# Designing a nanobody against a bacterial BolA family protein

How can a binder hold a surface that is part greasy, part charged and part bare backbone? This site on a bacterial BolA family transcriptional regulator poses that problem. It sets helices carrying both hydrophobic and charged side chains beside a loop and a strand whose backbone can form hydrogen bonds. A partner has to cover the nonpolar parts without stranding the polar ones.

Target sequence: METKLREAFQPTRLVIENVSGRHAGHASSPGTGESHFNALVVSEHFQGKSRVLRHRMVYEVLAEEIAGPIHALSLTLLAPGED

Starting nanobody: EVQLQASGGGFVQPGGSLRLSCAASGSTSNVYLIGWFRQAPGKEREFVSAIRWDSSSRSYYADSVKGRFTISRDNSKNTVYLQMNSLRAEDTATYYCAPKIVRGNTVEYDYWGQGTQVTVSS

A model of the two together, with the target as the first chain:
């Protein structure tokens, strides 16, 4: 996940946090320790792009991770100067 | 809100085949993909396969099932199929289908209802 994001977006800031313990007891998933991630990506590639387009760009880069190993992914996607 | 119902499980001999169905009802506007998972007693739930709910219909497979399982969809019936060939004893599990939903900044799997039992034994 981190390598793909760095290659695709050359972020000025990249923070990935595993928060699987905070989401224990999801209605559809009684188990804990599933892959729940928050990702902050600050990149010039997002300059001038809508939130929807930014999310779509990341979904295509991480398509395999999102399909399988990542159960939930929450994104904060910013251009430099928007944080 | 989307609701998914899995069906088509049963008993089969090793080397046999089954086709599972996952029928979607309700709104699918926020569905990114539909995935199949399985869980055997005493084991963690494991990813099996997924298919995109957009025009690409791109499919994904766990390494343990590649070459044996094929996922497909019928857009006219809002249904996903999992064709399982060359079945082995270790494929015995309850199989669940789940939608991966986009809500705001998050994409996540939700599981709906009961699974369908697949038993592979001689």

Residues are numbered sequentially along each chain, not by an antibody scheme. All structures and binding effects here are computed predictions, and none has been measured.

At the start, the binder's CDR3 loop runs along the target's strand, with binder Asn105, Val107 and Tyr109 pairing backbone to backbone with target Leu75, Leu73 and His71. Binder Tyr32 and Val107 rest against target Tyr59 and Ile66, and binder Arg52 forms a salt bridge with target Glu60. Each step mutates the best design so far, called the template, and is judged against it.

## The helical face and the rim of the site

Step 1. Which binds the target more tightly, the template or its CDR1 variant Y32R?

Prediction: neither; they look equivalent, so the template stays. Binder Tyr32 lies against target Tyr59 and Ile66. Arginine keeps the Tyr59 contact, gives up Ile66 and forms a salt bridge with target Glu60. Elsewhere, binder Asn105 gains a hydrogen bond to target His55. The new polar contacts may simply offset the lost hydrophobic one.

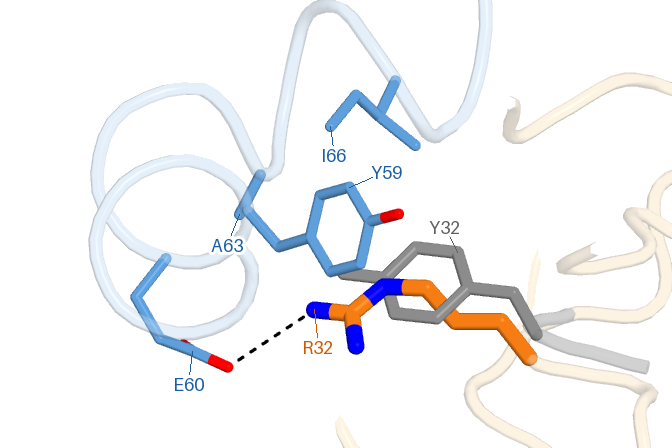
Y32R beside target Tyr59, Glu60, Ala63 and Ile66, with the old side chain in gray, the new one in orange and target residues in blue. Here and below, any dashes link polar atoms that lie close in one sampled model; the text follows the consensus of the predictions, so the two can differ.

Step 2. Does Y111S, at the end of CDR3, weaken or strengthen the association?

Prediction: it does neither, and the mutation is set aside. Binder Tyr111 only grazes target His71, and serine makes no lasting contact, while binder Trp112 comes to rest on His71. A ring so lightly engaged probably has little to lose.

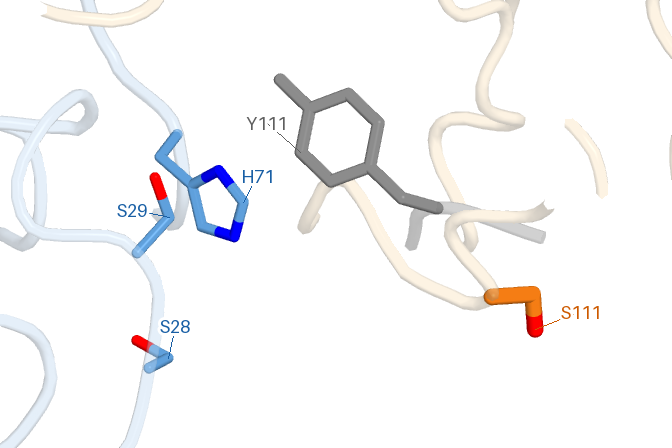
Y111S with target Ser28, Ser29 and His71.

Step 3. What is the binding verdict on Y32F?

Prediction: favorable, with stronger binding, and Phe32 enters the template. The ring still covers target Tyr59 and Ile66, now without its hydroxyl. Binder Val102 gains contact with Tyr59, binder Lys100 hydrogen-bonds to the backbone of target His71, and binder Asn105 bonds to target His55. A purely nonpolar ring may suit this patch better and let CDR3 settle beside it.

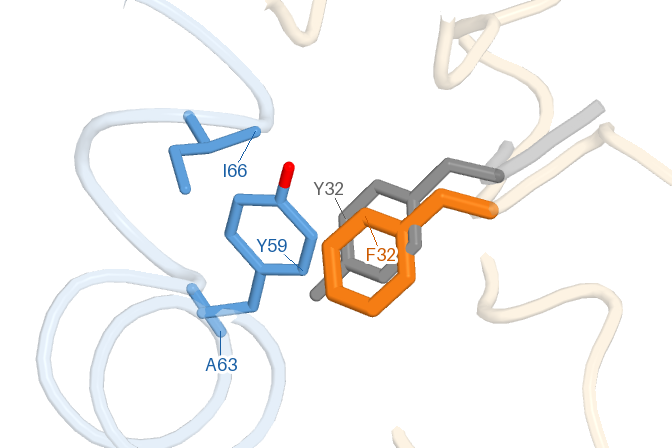
Y32F with target Tyr59, Ala63 and Ile66.

Step 4. How do F32H and the CDR3 mutation N105Y together alter the interaction?

Prediction: it is diminished, and neither is kept. Binder His32 touches target Tyr59 but not Ile66. Binder Tyr105 keeps its backbone pairing with target Leu75, but merely leans on target Arg51, where asparagine hydrogen-bonds to both Arg51 and His55. The Lys100 and Val102 contacts gained in step 3 also disappear, although binder Asp54 no longer sits near the like charge of target Glu60. Either mutation could be responsible.

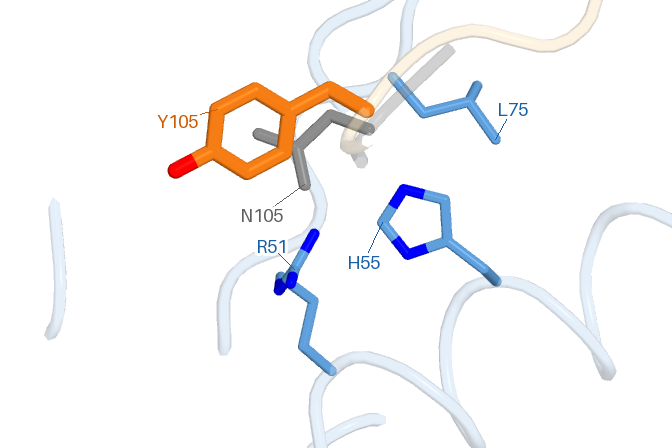
N105Y with target Arg51, His55 and Leu75.

## CDR3 along the target's strand

Step 5. Does the binder bind better with S55G in CDR2 and E108Y in CDR3?

Prediction: yes, better, and both join the template. Binder position 55 has no persistent target contact as serine or glycine. Position 108 lies on target Ala72 as glutamate or tyrosine, and binder Tyr109 loses its packing against target His71. An uncharged ring may cover alanine's methyl group more comfortably than a carboxylate, but glycine could also ease the shape of CDR2. This pairing cannot separate the two.

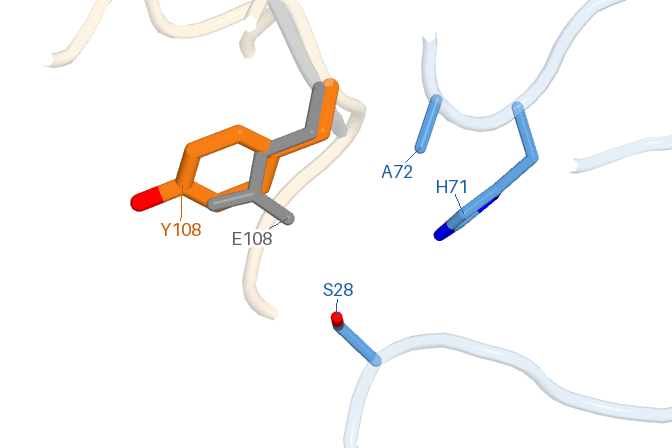
E108Y with target Ser28, His71 and Ala72.

Step 6. Which holds the target more tightly, the V107I variant or the template?

Prediction: the V107I variant, which becomes the template. Binder Val107 touches target Tyr59 and Ile66 and pairs with the backbone of target Leu73. Isoleucine keeps all this and also packs against Leu73, while binder Tyr109 recovers its packing on target His71. The extra carbon plausibly fills space between helix and strand, and isoleucine retains the beta branching that suits an extended backbone.

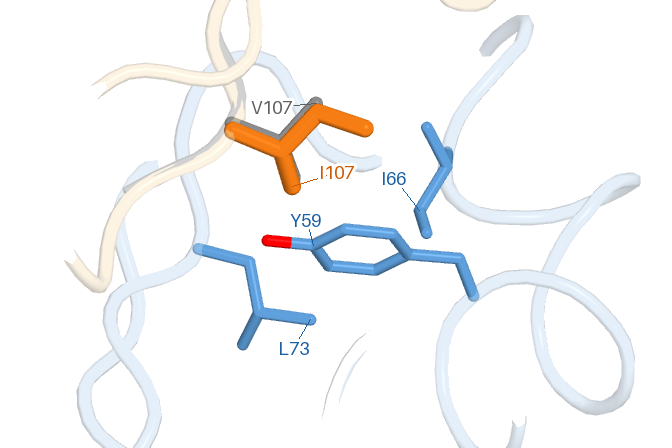
V107I with target Tyr59, Ile66 and Leu73.

Step 7. Do G104Q and I107M, both in CDR3, weaken or strengthen the association?

Prediction: they weaken it greatly, and both are dropped. The backbone of binder Gly104 hydrogen-bonds to target Arg51, whereas glutamine loses that bond and only brushes target His55. Binder Met107 retains target Tyr59, Ile66 and the backbone pairing, but no longer packs against target Leu73. The turn may need glycine's flexibility, the hydrophobic patch may prefer a branched side chain, or both.

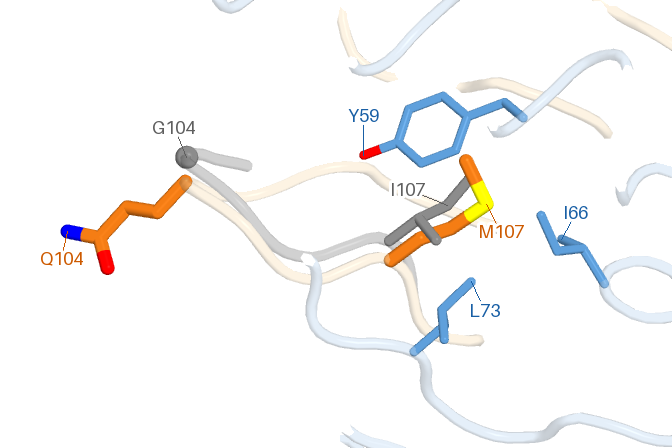
I107M and G104Q, with target Tyr59, Ile66 and Leu73 drawn.

Step 8. What is the verdict on I107H combined with Y108H?

Prediction: strongly unfavorable, with much weaker binding, so the template stands. Binder Ile107 and Tyr108 cover target Tyr59, Ile66, Leu73 and Ala72. With histidine at both positions, the binder cannot be placed reliably on the target, so there are no new contacts to interpret. Polar rings are probably a poor match for this largely nonpolar surface, though neither can be blamed alone.

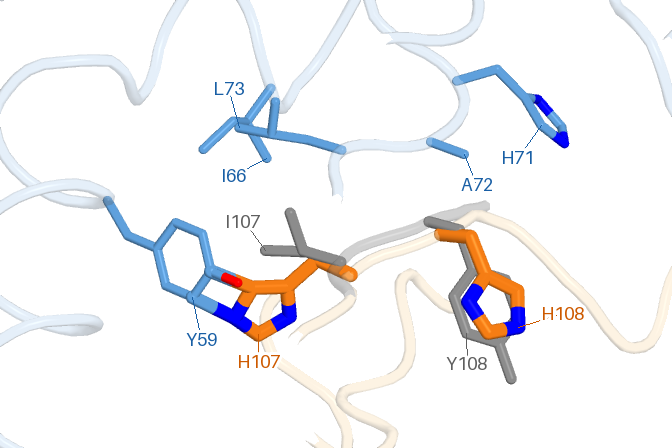
I107H and Y108H with target Tyr59, Ile66, His71, Ala72 and Leu73.

Step 9. How does Y109R, further along CDR3, alter the interaction?

Prediction: it is greatly diminished, and Tyr109 stays. This binder tyrosine packs on target Ala67 and His71 and hydrogen-bonds to the backbone of Ala67. Arginine keeps both packing and hydrogen bonding with His71 but loses Ala67 entirely. Binder Lys100 trades its bond to the His71 backbone for packing, and binder Ile107 slips off target Leu73. Tyrosine seems to bridge the helix end and the strand in a way that a flexible, charged chain does not.

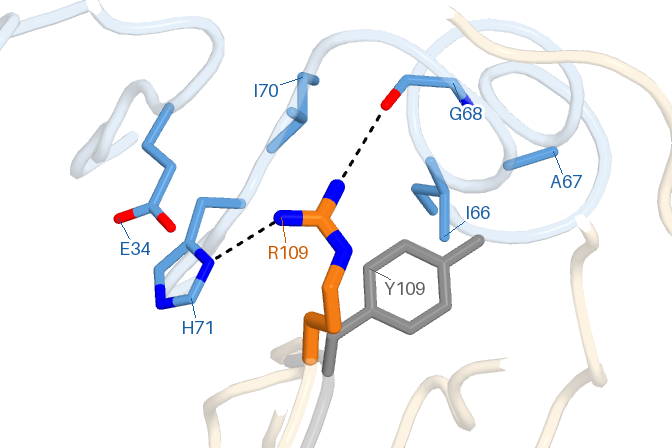
Y109R with target Glu34, Ile66, Ala67, Gly68, Ile70 and His71.

## The CDR3 turn and its neighbors

Step 10. Does the binder bind better with V102A?

Prediction: no, about the same, and valine is retained. Binder residue 102 touches target Tyr59 as either valine or alanine, which suggests that a small side chain suffices. Binder Ile107 also loses its packing on target Leu73 with no evident cost, a warning against explaining step 6 by that contact alone.

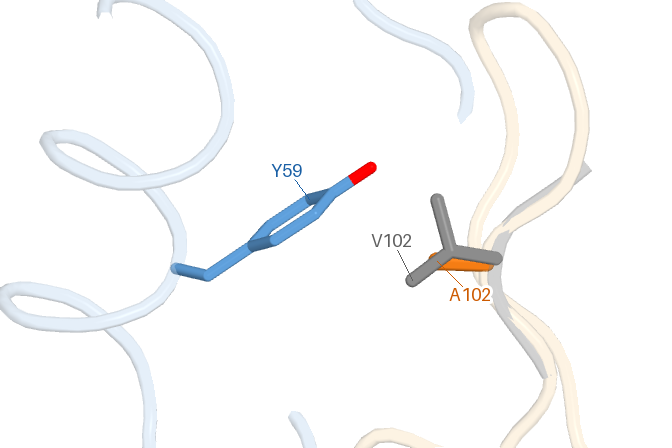
V102A with target Tyr59.

Step 11. Which binds more tightly, the template or a variant carrying N105Y and T106Y?

Prediction: the template, by a wide margin, so neither is adopted. Binder Tyr105 lies against target Arg51 and His55 and still pairs with target Leu75, but lacks asparagine's hydrogen bond to Arg51. Binder Tyr106 still touches target Ser74 but lacks threonine's hydrogen bond to it. Bulk apparently makes a poor substitute for short polar contacts here, although each mutation's share is unknown.

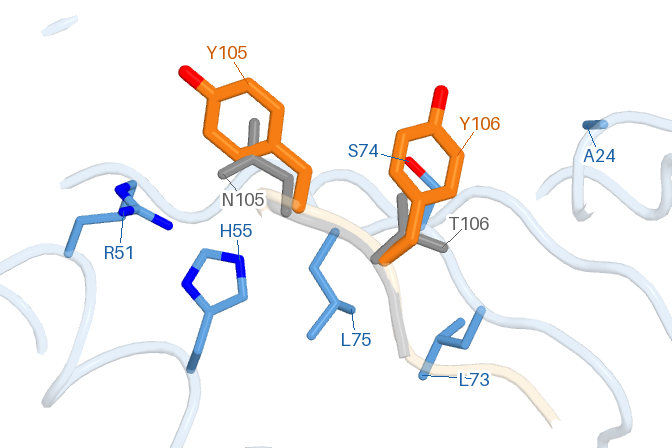
N105Y and T106Y with target Ala24, Arg51, His55, Leu73, Ser74 and Leu75.

Step 12. Does V102I weaken or strengthen the association?

Prediction: it does neither, and the template is unchanged. Binder Ile102 rests on target Tyr59 just as valine does. Elsewhere, target Arg56 forms a salt bridge with binder Asp54 but also comes near the like charge of binder Arg52, and these effects may cancel. Together with step 10, this suggests that position 102 tolerates a range of aliphatic sizes.

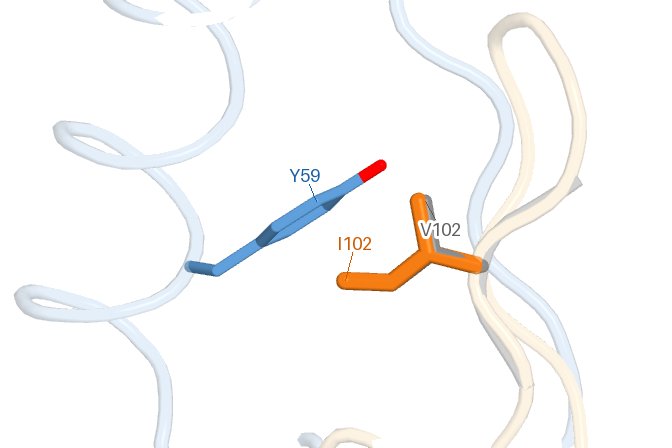
V102I with target Tyr59.

Step 13. What is the binding verdict on G104P?

Prediction: unfavorable, with weaker binding, so Gly104 remains. The binder's backbone hydrogen bond at this position moves from target Arg51 to target His55, and binder Thr106 loses its packing on target Ser74. Proline's rigid ring probably reshapes the turn. Glutamine also loses the Arg51 bond in step 7, which fits a preference for glycine.

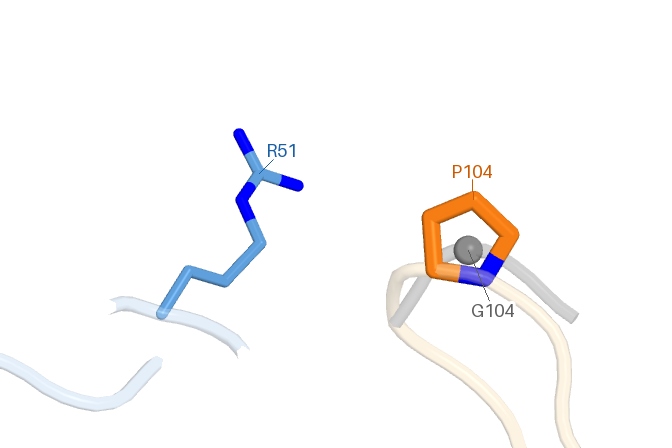
G104P with target Arg51.

Step 14. How do F32W and N105W together alter the interaction?

Prediction: it is diminished, and both are discarded. Binder Trp32 covers target Tyr59, Ala63 and Ile66, as Phe32 does in the current template. Binder Trp105 keeps the pairing with target Leu75 and lies against target Arg51 and His55, but Arg51 loses its hydrogen bonds to both binder residues 104 and 105. The contacts point toward position 105, yet an aromatic is never tested there alone, and Trp32 may contribute.

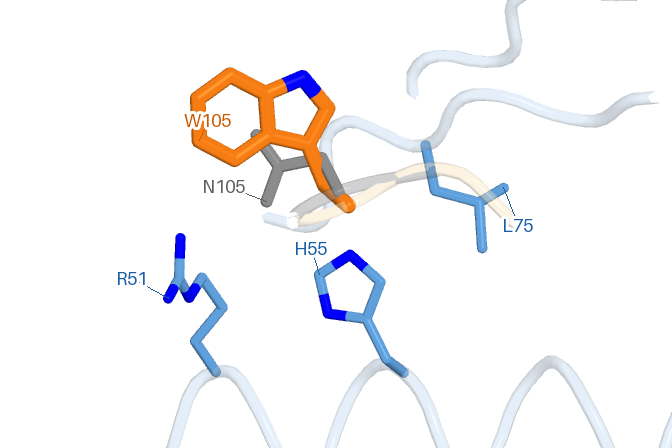
N105W with target Arg51, His55 and Leu75.

Step 15. Does the binder bind better with V102I and Y109M?

Prediction: no, far worse, and the template stays. Binder Ile102 keeps the contact with target Tyr59. Binder Met109 still pairs with and packs on target His71, but loses tyrosine's packing and hydrogen bond at target Ala67. Binder Lys100 shifts a hydrogen bond from the His71 backbone to that of Ala67. Since V102I alone is predicted to be neutral, Y109M is the likely cause, and like arginine it fails to hold Ala67.

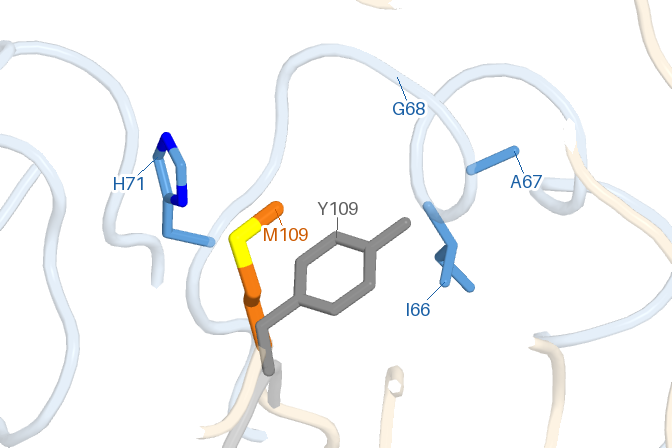
Y109M with target Ile66, Ala67, Gly68 and His71.

Step 16. Which binds more tightly, the T106N variant or the template?

Prediction: neither; they look alike, and Thr106 is kept. At this binder position, asparagine both touches and hydrogen-bonds to target Ser74, as threonine does. Either small polar side chain seems able to do the job.

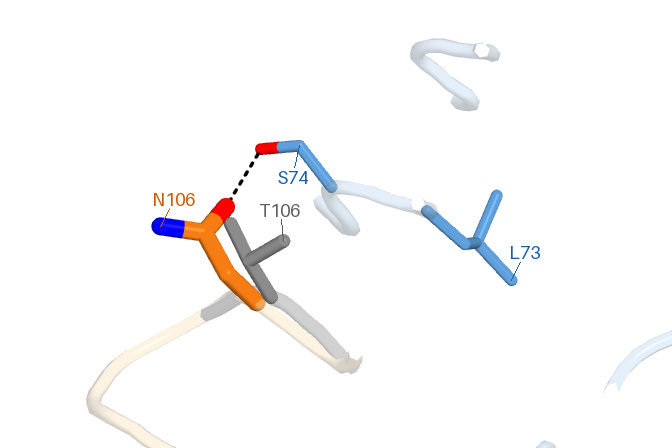
T106N with target Leu73 and Ser74.

## The complete interface

The best design is the template from step 6, carrying Y32F, S55G, V107I and E108Y. It is predicted to bind far better than the starting nanobody, and its interface is modelled with confidence.

Final sequence: EVQLQASGGGFVQPGGSLRLSCAASGSTSNVFLIGWFRQAPGKEREFVSAIRWDGSSRSYYADSVKGRFTISRDNSKNTVYLQMNSLRAEDTATYYCAPKIVRGNTIYYDYWGQGTQVTVSS

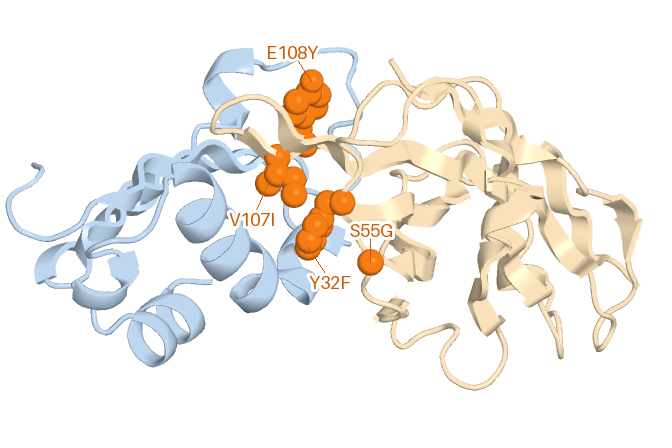
The whole final complex, with the target in pale blue, the binder in pale orange and side chains that differ from the start as orange spheres.

So what does this target want? The predictions favor a CDR3 that pairs with the target's strand through binder positions 105, 107 and 109, with nonpolar side chains covering the adjoining helical face. They favor phenylalanine at 32 and isoleucine at 107, over target Tyr59 and Ile66, and tyrosine at 109, spanning target Ala67 and His71. Tyrosine at 108, over target Ala72, is supported only in company with Gly55.

At the polar end, they favor Gly104 and Asn105 facing target Arg51, and a small hydrogen-bonding residue at 106 facing target Ser74. Binder positions 102 and 111 appear forgiving. Other contacts are modelled but never tested by mutation: binder Lys100 bonds to the backbone of target Ile66, Ile70 and His71, binder Arg52 and Arg58 pair with target Glu60, and binder Leu33, Phe47 and Tyr60 surround target Ala67.

The predictions argue against replacing Tyr109 with a flexible chain or stiffening position 104 with proline. On the less certain evidence of paired mutations, they also disfavor glutamine at 104, aromatics at 105 and 106, methionine at 107, and histidines at 107 and 108.